The starting design was a 66-residue helical minibinder set against a nitroreductase domain-containing protein from Aspergillaceae. All structures and outcomes described here were predicted by computer, and none was measured in an experiment.

Target sequence: MKTAHWPLLWTFILFIPPIYYLYLYSYSYSAMASTEFKNPATTTLLELVKSRRTYYDLKAESPISDDAIDRIVQDSVLHVPSSFNTQTSRIVLLLKEEHKKVWDITIKVMEGLVSAGQVTKEMFENSTKPKLESFRAAYGTVLFFVDYESLDPIKQQFAIYADKFDPFALESNAMSQYFVWLALESEGFGANLQHYTPLIDEDVRKTWNLPESWKLDAQLVFGVPNSQPGEKLFAPIEGRYKVFGK

Starting binder: MLTREESQKEADKIIKDAYEANGGSRNFAETPARYEAVQKFLKLLKENPESMKDPALYYYLELFSI

Structure prediction before any mutation:
């Protein structure tokens, strides 16, 4: 009965001299700490995980230097793990005019759909274009790629396992996407993840002269939030998680 | 069956109504407002499959993004 002593602690504090009050207060905090994490860094990490949201409403501001952003992205490249240490993720950081350029490319591609009669001009002008312009109005964009061709040697060496390497590479890339997202939002950014692949892939490759083996997966748009997200909806944890041996 | 134009207009309305239900904020990911919008959109897609095909789906990615 872990909570059975809580009311007694409050009563006890009220009737004790100041020095004993400090002892009981310290004991109560110590008992709470013994039921929590050993390393305070864990609490900080989980608070960041809880606070991370999708923010579409962003402005072209940064609470940190471009060098700090660059370092966050580089640390993702270096320290996010990959199966068999294959290191298949490729990342491009777009800032300032380069960031605007990827969204100008996307707008142009989507205009082509209007000209082709596939999307109405009304929908494009009133909804799609303003949405893409809002991404363009952010501070920057991180492009995430997977180099699946770099897996060819290990696929040949492990032929009976070859079908696993592409899914594993995508898992590593997803871990990198989450790492960068979490780290940027911990600094006061908001961000959102976009998937304009394969529509923009050729234009992106040509614009930044990237290898053909770099297969675009996602675009993380970031900037300072103009507004906050609404309250989260959670499915019950009982259907999503089980513990055994506790 | 809705035409392409009617389906796209209905889908845009679904999204904009979700923003209003979310206090006027576009930041509706992970919220009940986005969940309800997704259900309405999936019904629209099921009832109008030819008018809601790729590449028009790229216009509604925020309903399905993380």
């Amino acid at each position: 009965m872990k909570t059975a002593h809580w009311p007694l602690l409050w009563t006890f504090i009220l009737f004790i001299p100041p020095i004993y009050y400090l002892y009981l207060y310290s004991y109560s905090y110590s008992a709470m700490a013994s039921t929590e994490f050993k390393n305070p860094a864990t609490t900080t990490l989980l608070e960041l995980v809880k606070s991370r949201r999708t923010y579409y409403d962003l402005k072209a501001e940064s609470p940190i230097s471009d060098d700090a952003i660059d370092r966050i992205v580089q640390d993702s490249v270096l320290h996010v793990p990959s199966s068999f240490n294959t290191q298949t993720s490729r990342i491009v950081l777009l800032l300032k005019e380069e960031h605007k350029k990827v969204w100008d490319i996307t707008i142009k591609v989507m205009e082509g759909l209007v000209s082709a009669g596939q999307v109405t001009k009304e929908m494009f002008e009133n909804s799609t274009k303003p949405k893409l312009e809002s991404f363009r109005a952010a501070y920057g964009t991180v492009l995430f790629f997977v180099d699946y061709e770099s897996l060819d040697p290990i696929k040949q060496q492990f032929a009976i396992y070859a079908d696993k390497f592409d899914p594993f590479a995508l898992e590593s890339n997803a871990m990198s996407q989450y790492f960068v997202w979490l780290a940027l939002e911990s600094e006061g950014f908001g961000a959102n993840l976009q998937h304009y692949t394969p529509l923009i892939d050729e234009d992106v490759r040509k614009t930044w002269n990237l290898p053909e083996s770099w297969k675009l997966d996602a675009q993380l748009v970031f900037g300072v939030p103009n507004s906050q997200p609404g309250e989260k909806l959670f499915a019950p944890i009982e259907g999503r998680y089980k513990v055994f041996g506790k | 069956m809705l035409t392409r134009e009617e389906s796209q207009k209905e889908a845009d309305k679904i999204i904009k109504d979700a923003y209003e239900a979310n206090g006027g904020s576009r930041n509706f990911a992970e919220t009940p407002a986005r969940y309800e919008a997704v259900q309405k959109f999936l019904k629209l897609l099921k009832e109008n499959p030819e008018s809601m095909k790729d590449p028009a789906l790229y216009y509604y990615l925020e309903l399905f993004s993380i």

The binder's first helix lay along target residues Gly117 to Ser127. In the following loop, its Glu30 paired with target Arg52 and Arg53, and its second helix rested on target Leu233. The fourth helix and tail reached target Met123, Lys131, Trp181 and Tyr196. Each new design was made from, and compared with, the best so far, called the reference.

## Design 1: R26L, P55F

Binder loop residue Arg26 had touched target Tyr56 and Ser134, while Pro55, in another loop, lay against target Leu113 and Gln118. The design came out ahead in the prediction and became the reference. Leu26 now leaned on target Lys131, and Phe55 on Gln118. Both may suit the nonpolar stems of these polar side chains, though neither was tested alone.

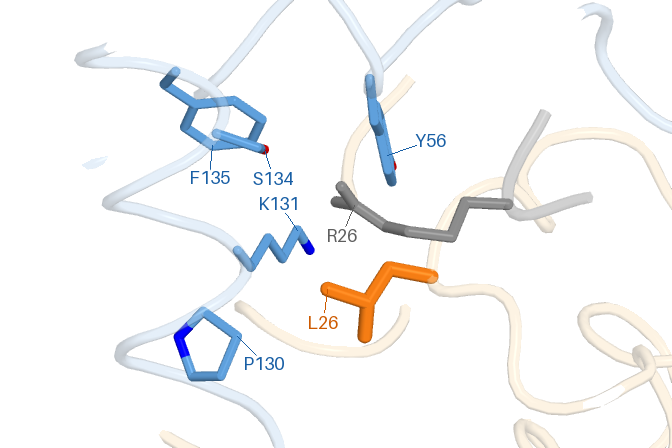
R26L near target Tyr56, Lys131 and Ser134, with the old side chain gray, the new one orange and target residues blue. Each close-up shows one of several predicted models, with close polar atoms joined by dashes; the text follows the consensus of the predictions, so the two can differ.

## Design 2: Y19R, P32Q

Tyr19 in the binder's first helix had grazed target Ser127 and Lys131, and Pro32 in its second had rested on target Leu233. This pair scored below the reference. Arg19 only brushed Ser127 and Gln32 scarcely reached Leu233, so lost nonpolar packing was a possible cause.

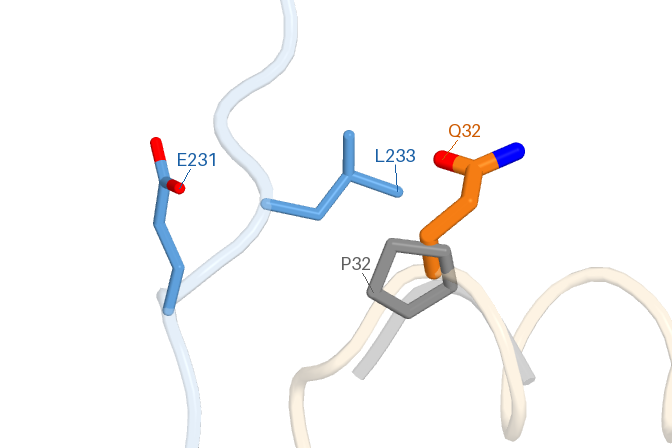
P32Q beside target Glu231 and Leu233.

## Design 3: L26M, P32N, L61A

Binder Leu26, Pro32 and fourth-helix Leu61 had met target Lys131, Leu233 and Tyr196, respectively. The prediction put the variant behind. Met26 added target Pro130, but Asn32 hardly touched Leu233. Ala61 still met Tyr196, although its lone methyl group probably covered less of the ring.

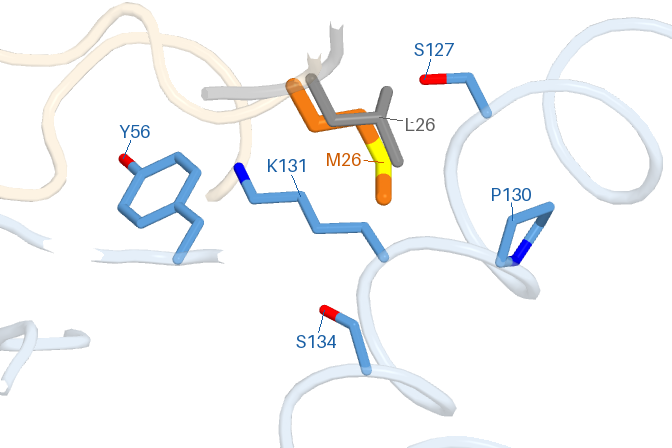
L26M near target Pro130 and Lys131.

## Design 4: L26M, A29I, E30H

In the binder loop, Leu26 had touched target Lys131, Ala29 had fitted against target Thr54 and Tyr56, and Glu30 had formed salt bridges with target Arg52, Arg53 and Lys232. The design scored far below the reference and could not be placed reliably. Removing a negative charge from this basic cluster was a likely cause, though the bulkier Ile29 may have contributed.

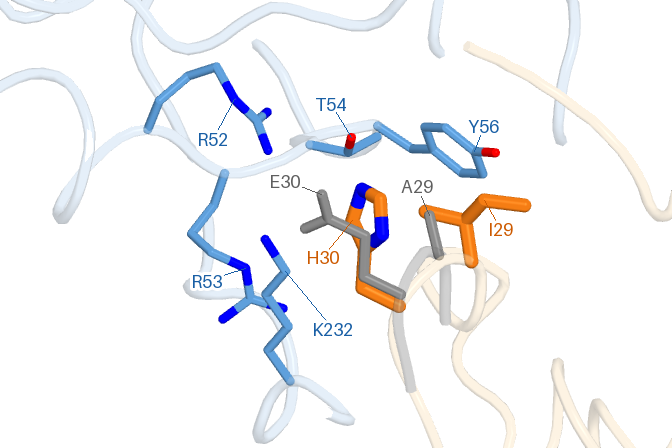
E30H and A29I laid onto the earlier design's pose, near target Arg52, Arg53, Thr54, Tyr56 and Lys232.

## Design 5: Q8Y, E30V, I66M

Binder Gln8 had contacted target Gln118 and Thr120, Glu30 the basic cluster, and terminal Ile66 target Trp181, Leu193 and His195. The result came out far behind, with no dependable model of the complex. Valine cannot form salt bridges, which again suggested position 30 without clearing the other substitutions.

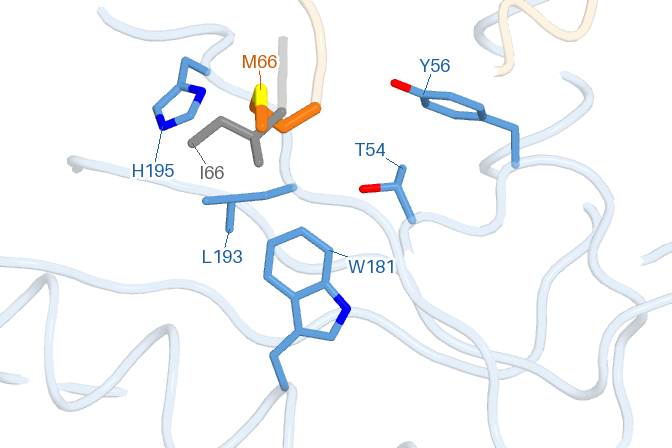
I66M near target Trp181, Leu193 and His195.

## Design 6: Y35V, L61F, E62S

Binder Tyr35 had covered target Leu233, and Leu61 target Tyr196, while neighboring Glu62 hydrogen-bonded to target Ser127 and Thr128. Together the substitutions scored far below the reference. The binder's placement became uncertain, so no contacts explained the loss, but shortening two interface side chains may have removed support at separate sites.

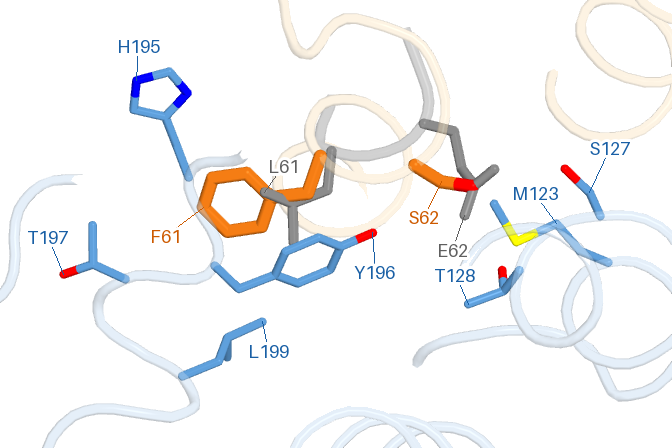
E62S and L61F near target Ser127, Thr128 and Tyr196.

## Design 7: D12E, A29V

On the binder's first helix, Asp12 had hydrogen-bonded to target Thr120; in the loop, Ala29 had met target Thr54 and Tyr56. This design came out behind. Those contacts survived, and Glu12 reached target Met123 but also approached target Glu122. Repulsion between the acids, or strain from a branched valine in the loop, could have been responsible.

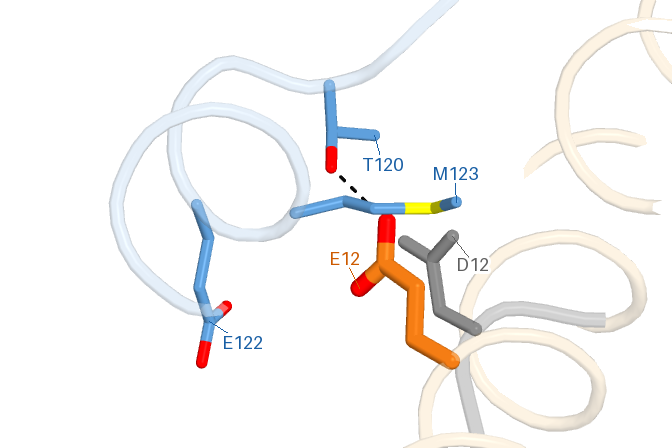
D12E beside target Thr120, Glu122 and Met123.

## Design 8: Y19K, E30D

Binder Tyr19 had only skimmed the target, whereas Glu30 had engaged the whole basic cluster. The variant scored below the reference. Lys19 gained a hydrogen bond to the backbone of target Asn126, but Asp30 kept a salt bridge only to Arg53 and lost the backbone bond to target Leu233. Aspartate apparently had the charge without the reach.

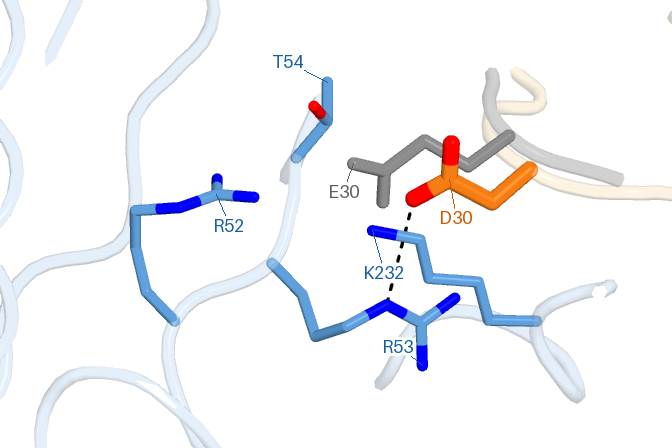
E30D among target Arg52, Arg53, Thr54 and Lys232.

## Design 9: E30D, D54G, Y59M

Binder Glu30 had held the basic cluster, the backbone of Asp54 had bonded to target Gln118, and Tyr59 had lain on target Met123. In the prediction this combination fell far behind, leaving no trustworthy pose. A flexible glycine and a lost aromatic ring may have compounded the effect of the shorter acid.

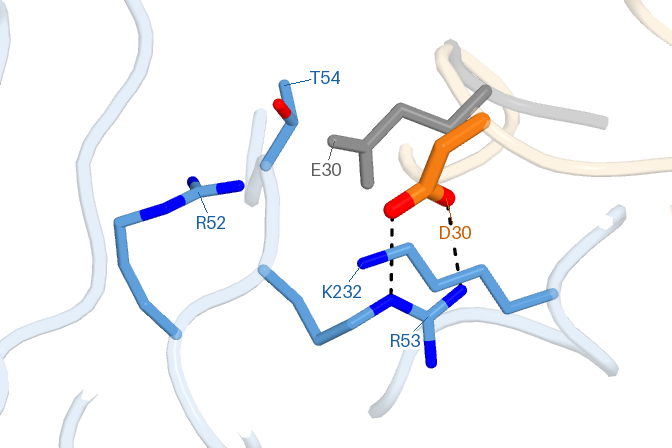
E30D with target Arg52, Arg53, Thr54 and Lys232.

## Design 10: Y59I, E62W

Both binder residues had touched target Met123 from the fourth helix, with Glu62 also bonding to target Ser127 and Thr128. Their replacement scored below the reference. Ile59 made no lasting contact, and Trp62 kept only the Ser127 bond. New packing elsewhere apparently did not make up for these losses and others at target Gln118 and Thr120.

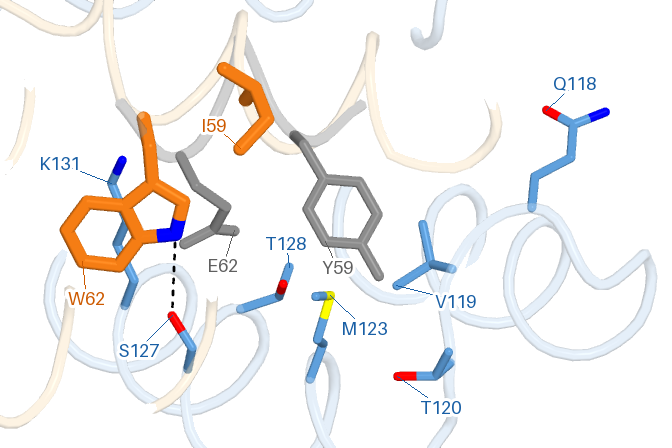
E62W and Y59I near target Met123, Ser127, Thr128 and Lys131.

## Design 11: Q8M, I66Y

Binder Gln8 had bonded to the backbone of target Gln118 and touched Thr120, while Ile66 sat against target Trp181, Leu193 and His195. The design came out ahead, and both substitutions were carried forward. Met8 lay along target Gln118, Val119 and Thr120. Tyr66 kept the isoleucine's packing partners, and its backbone bonded to target Thr54. A broad ring plausibly suited this partly aromatic patch, although either substitution could have supplied the gain.

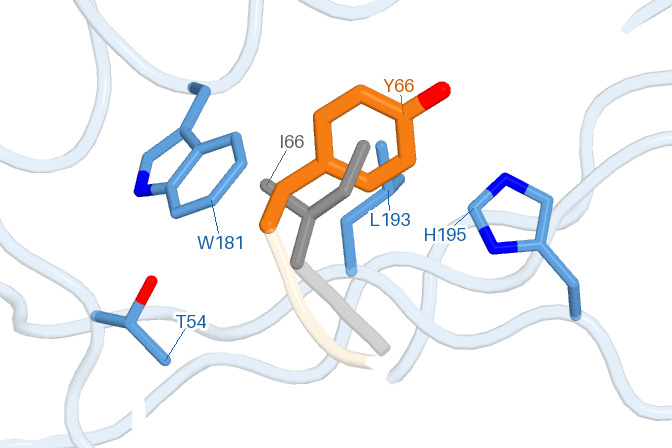
I66Y among target Thr54, Trp181, Leu193 and His195.

## Design 12: Y19R, P49E

In the new reference, binder Tyr19 had hydrogen-bonded to target Ser127, while Pro49 in the third helix had no stable target contact. The prediction placed this pair behind. Arg19 shifted to target Asn126, and Glu49 stayed off the interface. Binder Leu26 and Asn27 also lost contacts, perhaps reflecting a less well seated loop.

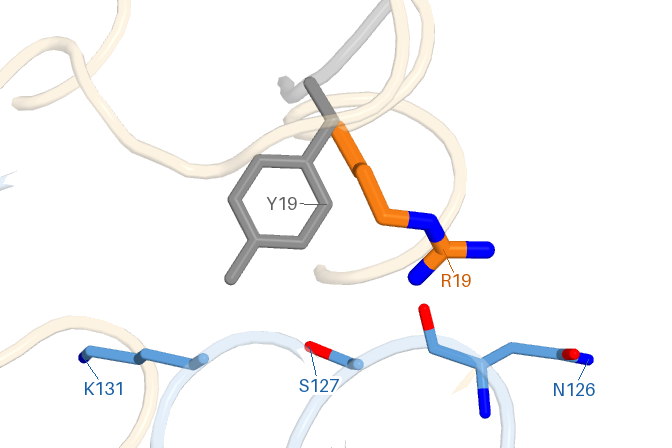
Y19R near target Asn126, Ser127 and Lys131.

## Design 13: L26V, D54N, S65D

Binder Leu26 had rested on target Pro130 and Lys131, the Asp54 backbone had bonded to target Gln118, and Ser65 in the tail to target Tyr56. The design scored below the reference. Asp65 formed new hydrogen bonds with target His195, but Asn54 merely touched Gln118 and Val26 left the leucine's patch. Those losses may have outweighed the new bonds.

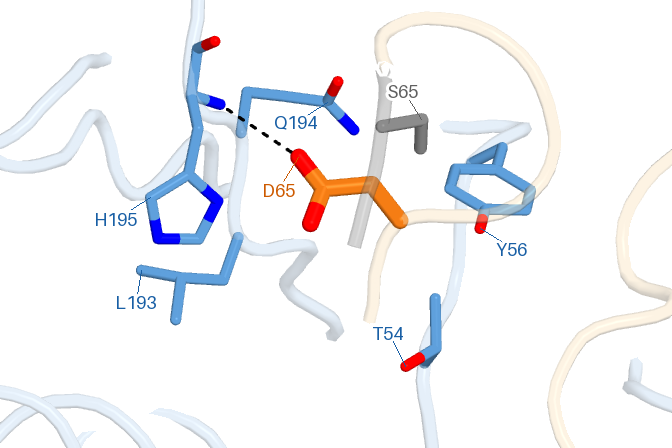
S65D near target Tyr56 and His195.

## Design 14: Y19R, P32Q, R34Q

Binder Tyr19 had bonded to target Ser127, and Pro32 had met target Leu233; Arg34, also in the second helix, had no consistent target partner. This combination scored above the reference and replaced it. Arg19 bonded to the backbone of target Asn126, Gln32 lay against Leu233, and Gln34 remained off the interface. The contacts did not explain the gain. Y19R and P32Q had come out behind in Design 2, so R34Q, the intervening substitutions at 8 and 66, or both may have made the difference.

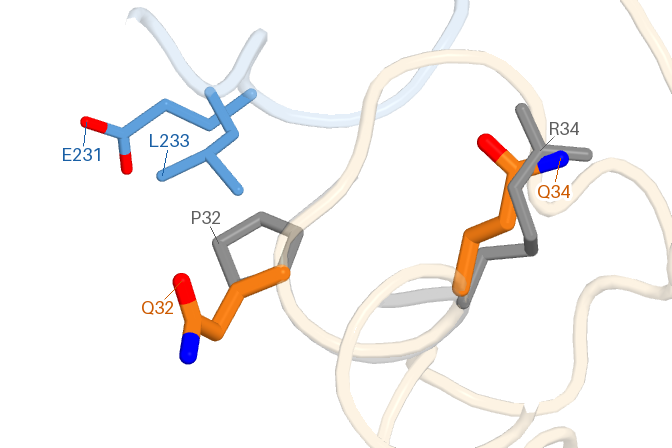
P32Q and R34Q with target Glu231 and Leu233.

## Design 15: M8Q, Y66F

Binder Met8 had spanned target Gln118 to Thr120, and Tyr66 had contacted target Thr54, Trp181, Leu193 and His195. The variant came out about level with the reference, which was retained. Gln8 bonded to the backbone of target Gly117 and Gln118, while Phe66 kept Leu193 and His195. Unless opposing effects cancelled, neither the methionine nor the tyrosine hydroxyl was essential.

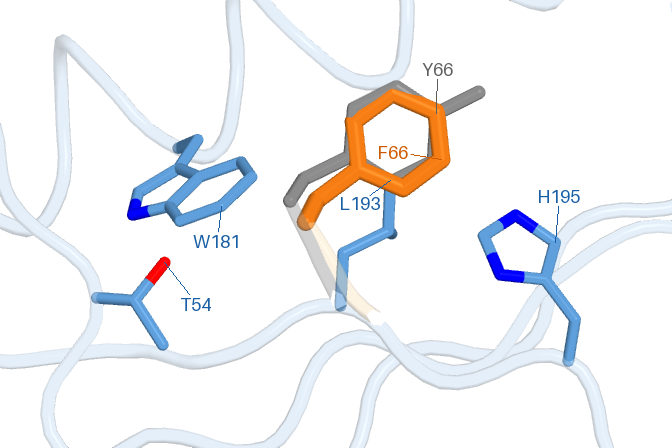
Y66F near target Thr54, Trp181, Leu193 and His195.

## What the predictions favored

Design 14 was the best overall. Carrying Q8M, Y19R, R26L, P32Q, R34Q, P55F and I66Y, it scored far above the start, with a confidently predicted interface.

Final binder: MLTREESMKEADKIIKDAREANGGSLNFAETQAQYEAVQKFLKLLKENPESMKDFALYYYLELFSY

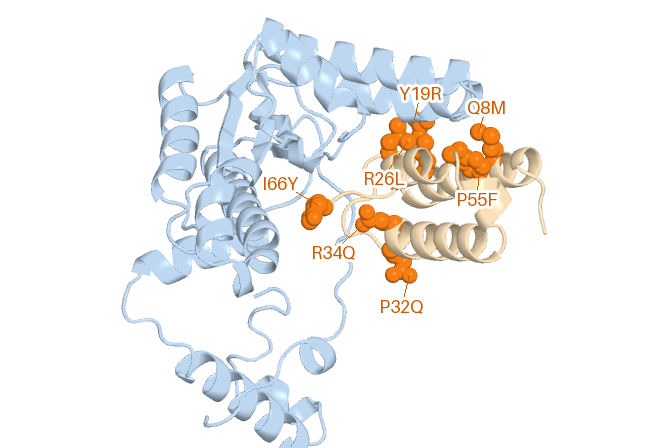
The final complex, with the target pale blue, the binder pale orange and side chains that differ from the start as orange spheres.

The predictions most consistently favored glutamate at binder position 30, long enough to reach target Arg52, Arg53 and Lys232. They also favored keeping Glu62 beside target Ser127, Thr128 and Lys131. Around these polar anchors, the best design placed Leu26 on target Pro130 and Lys131, Tyr35 on Leu233, Phe55 on Gln118, Tyr59 on Met123, Leu61 on Tyr196, and an aromatic residue 66 on Leu193 and His195. Binder position 8 accepted methionine or glutamine, while results at 19 and 32 depended on context.

Because substitutions always came in groups, the cautions remained inferences. The predictions argued against shortening or neutralizing binder Glu30, replacing Glu62, enlarging Ala29, trimming the packing side chains, and extending the acid at position 12 toward target Glu122.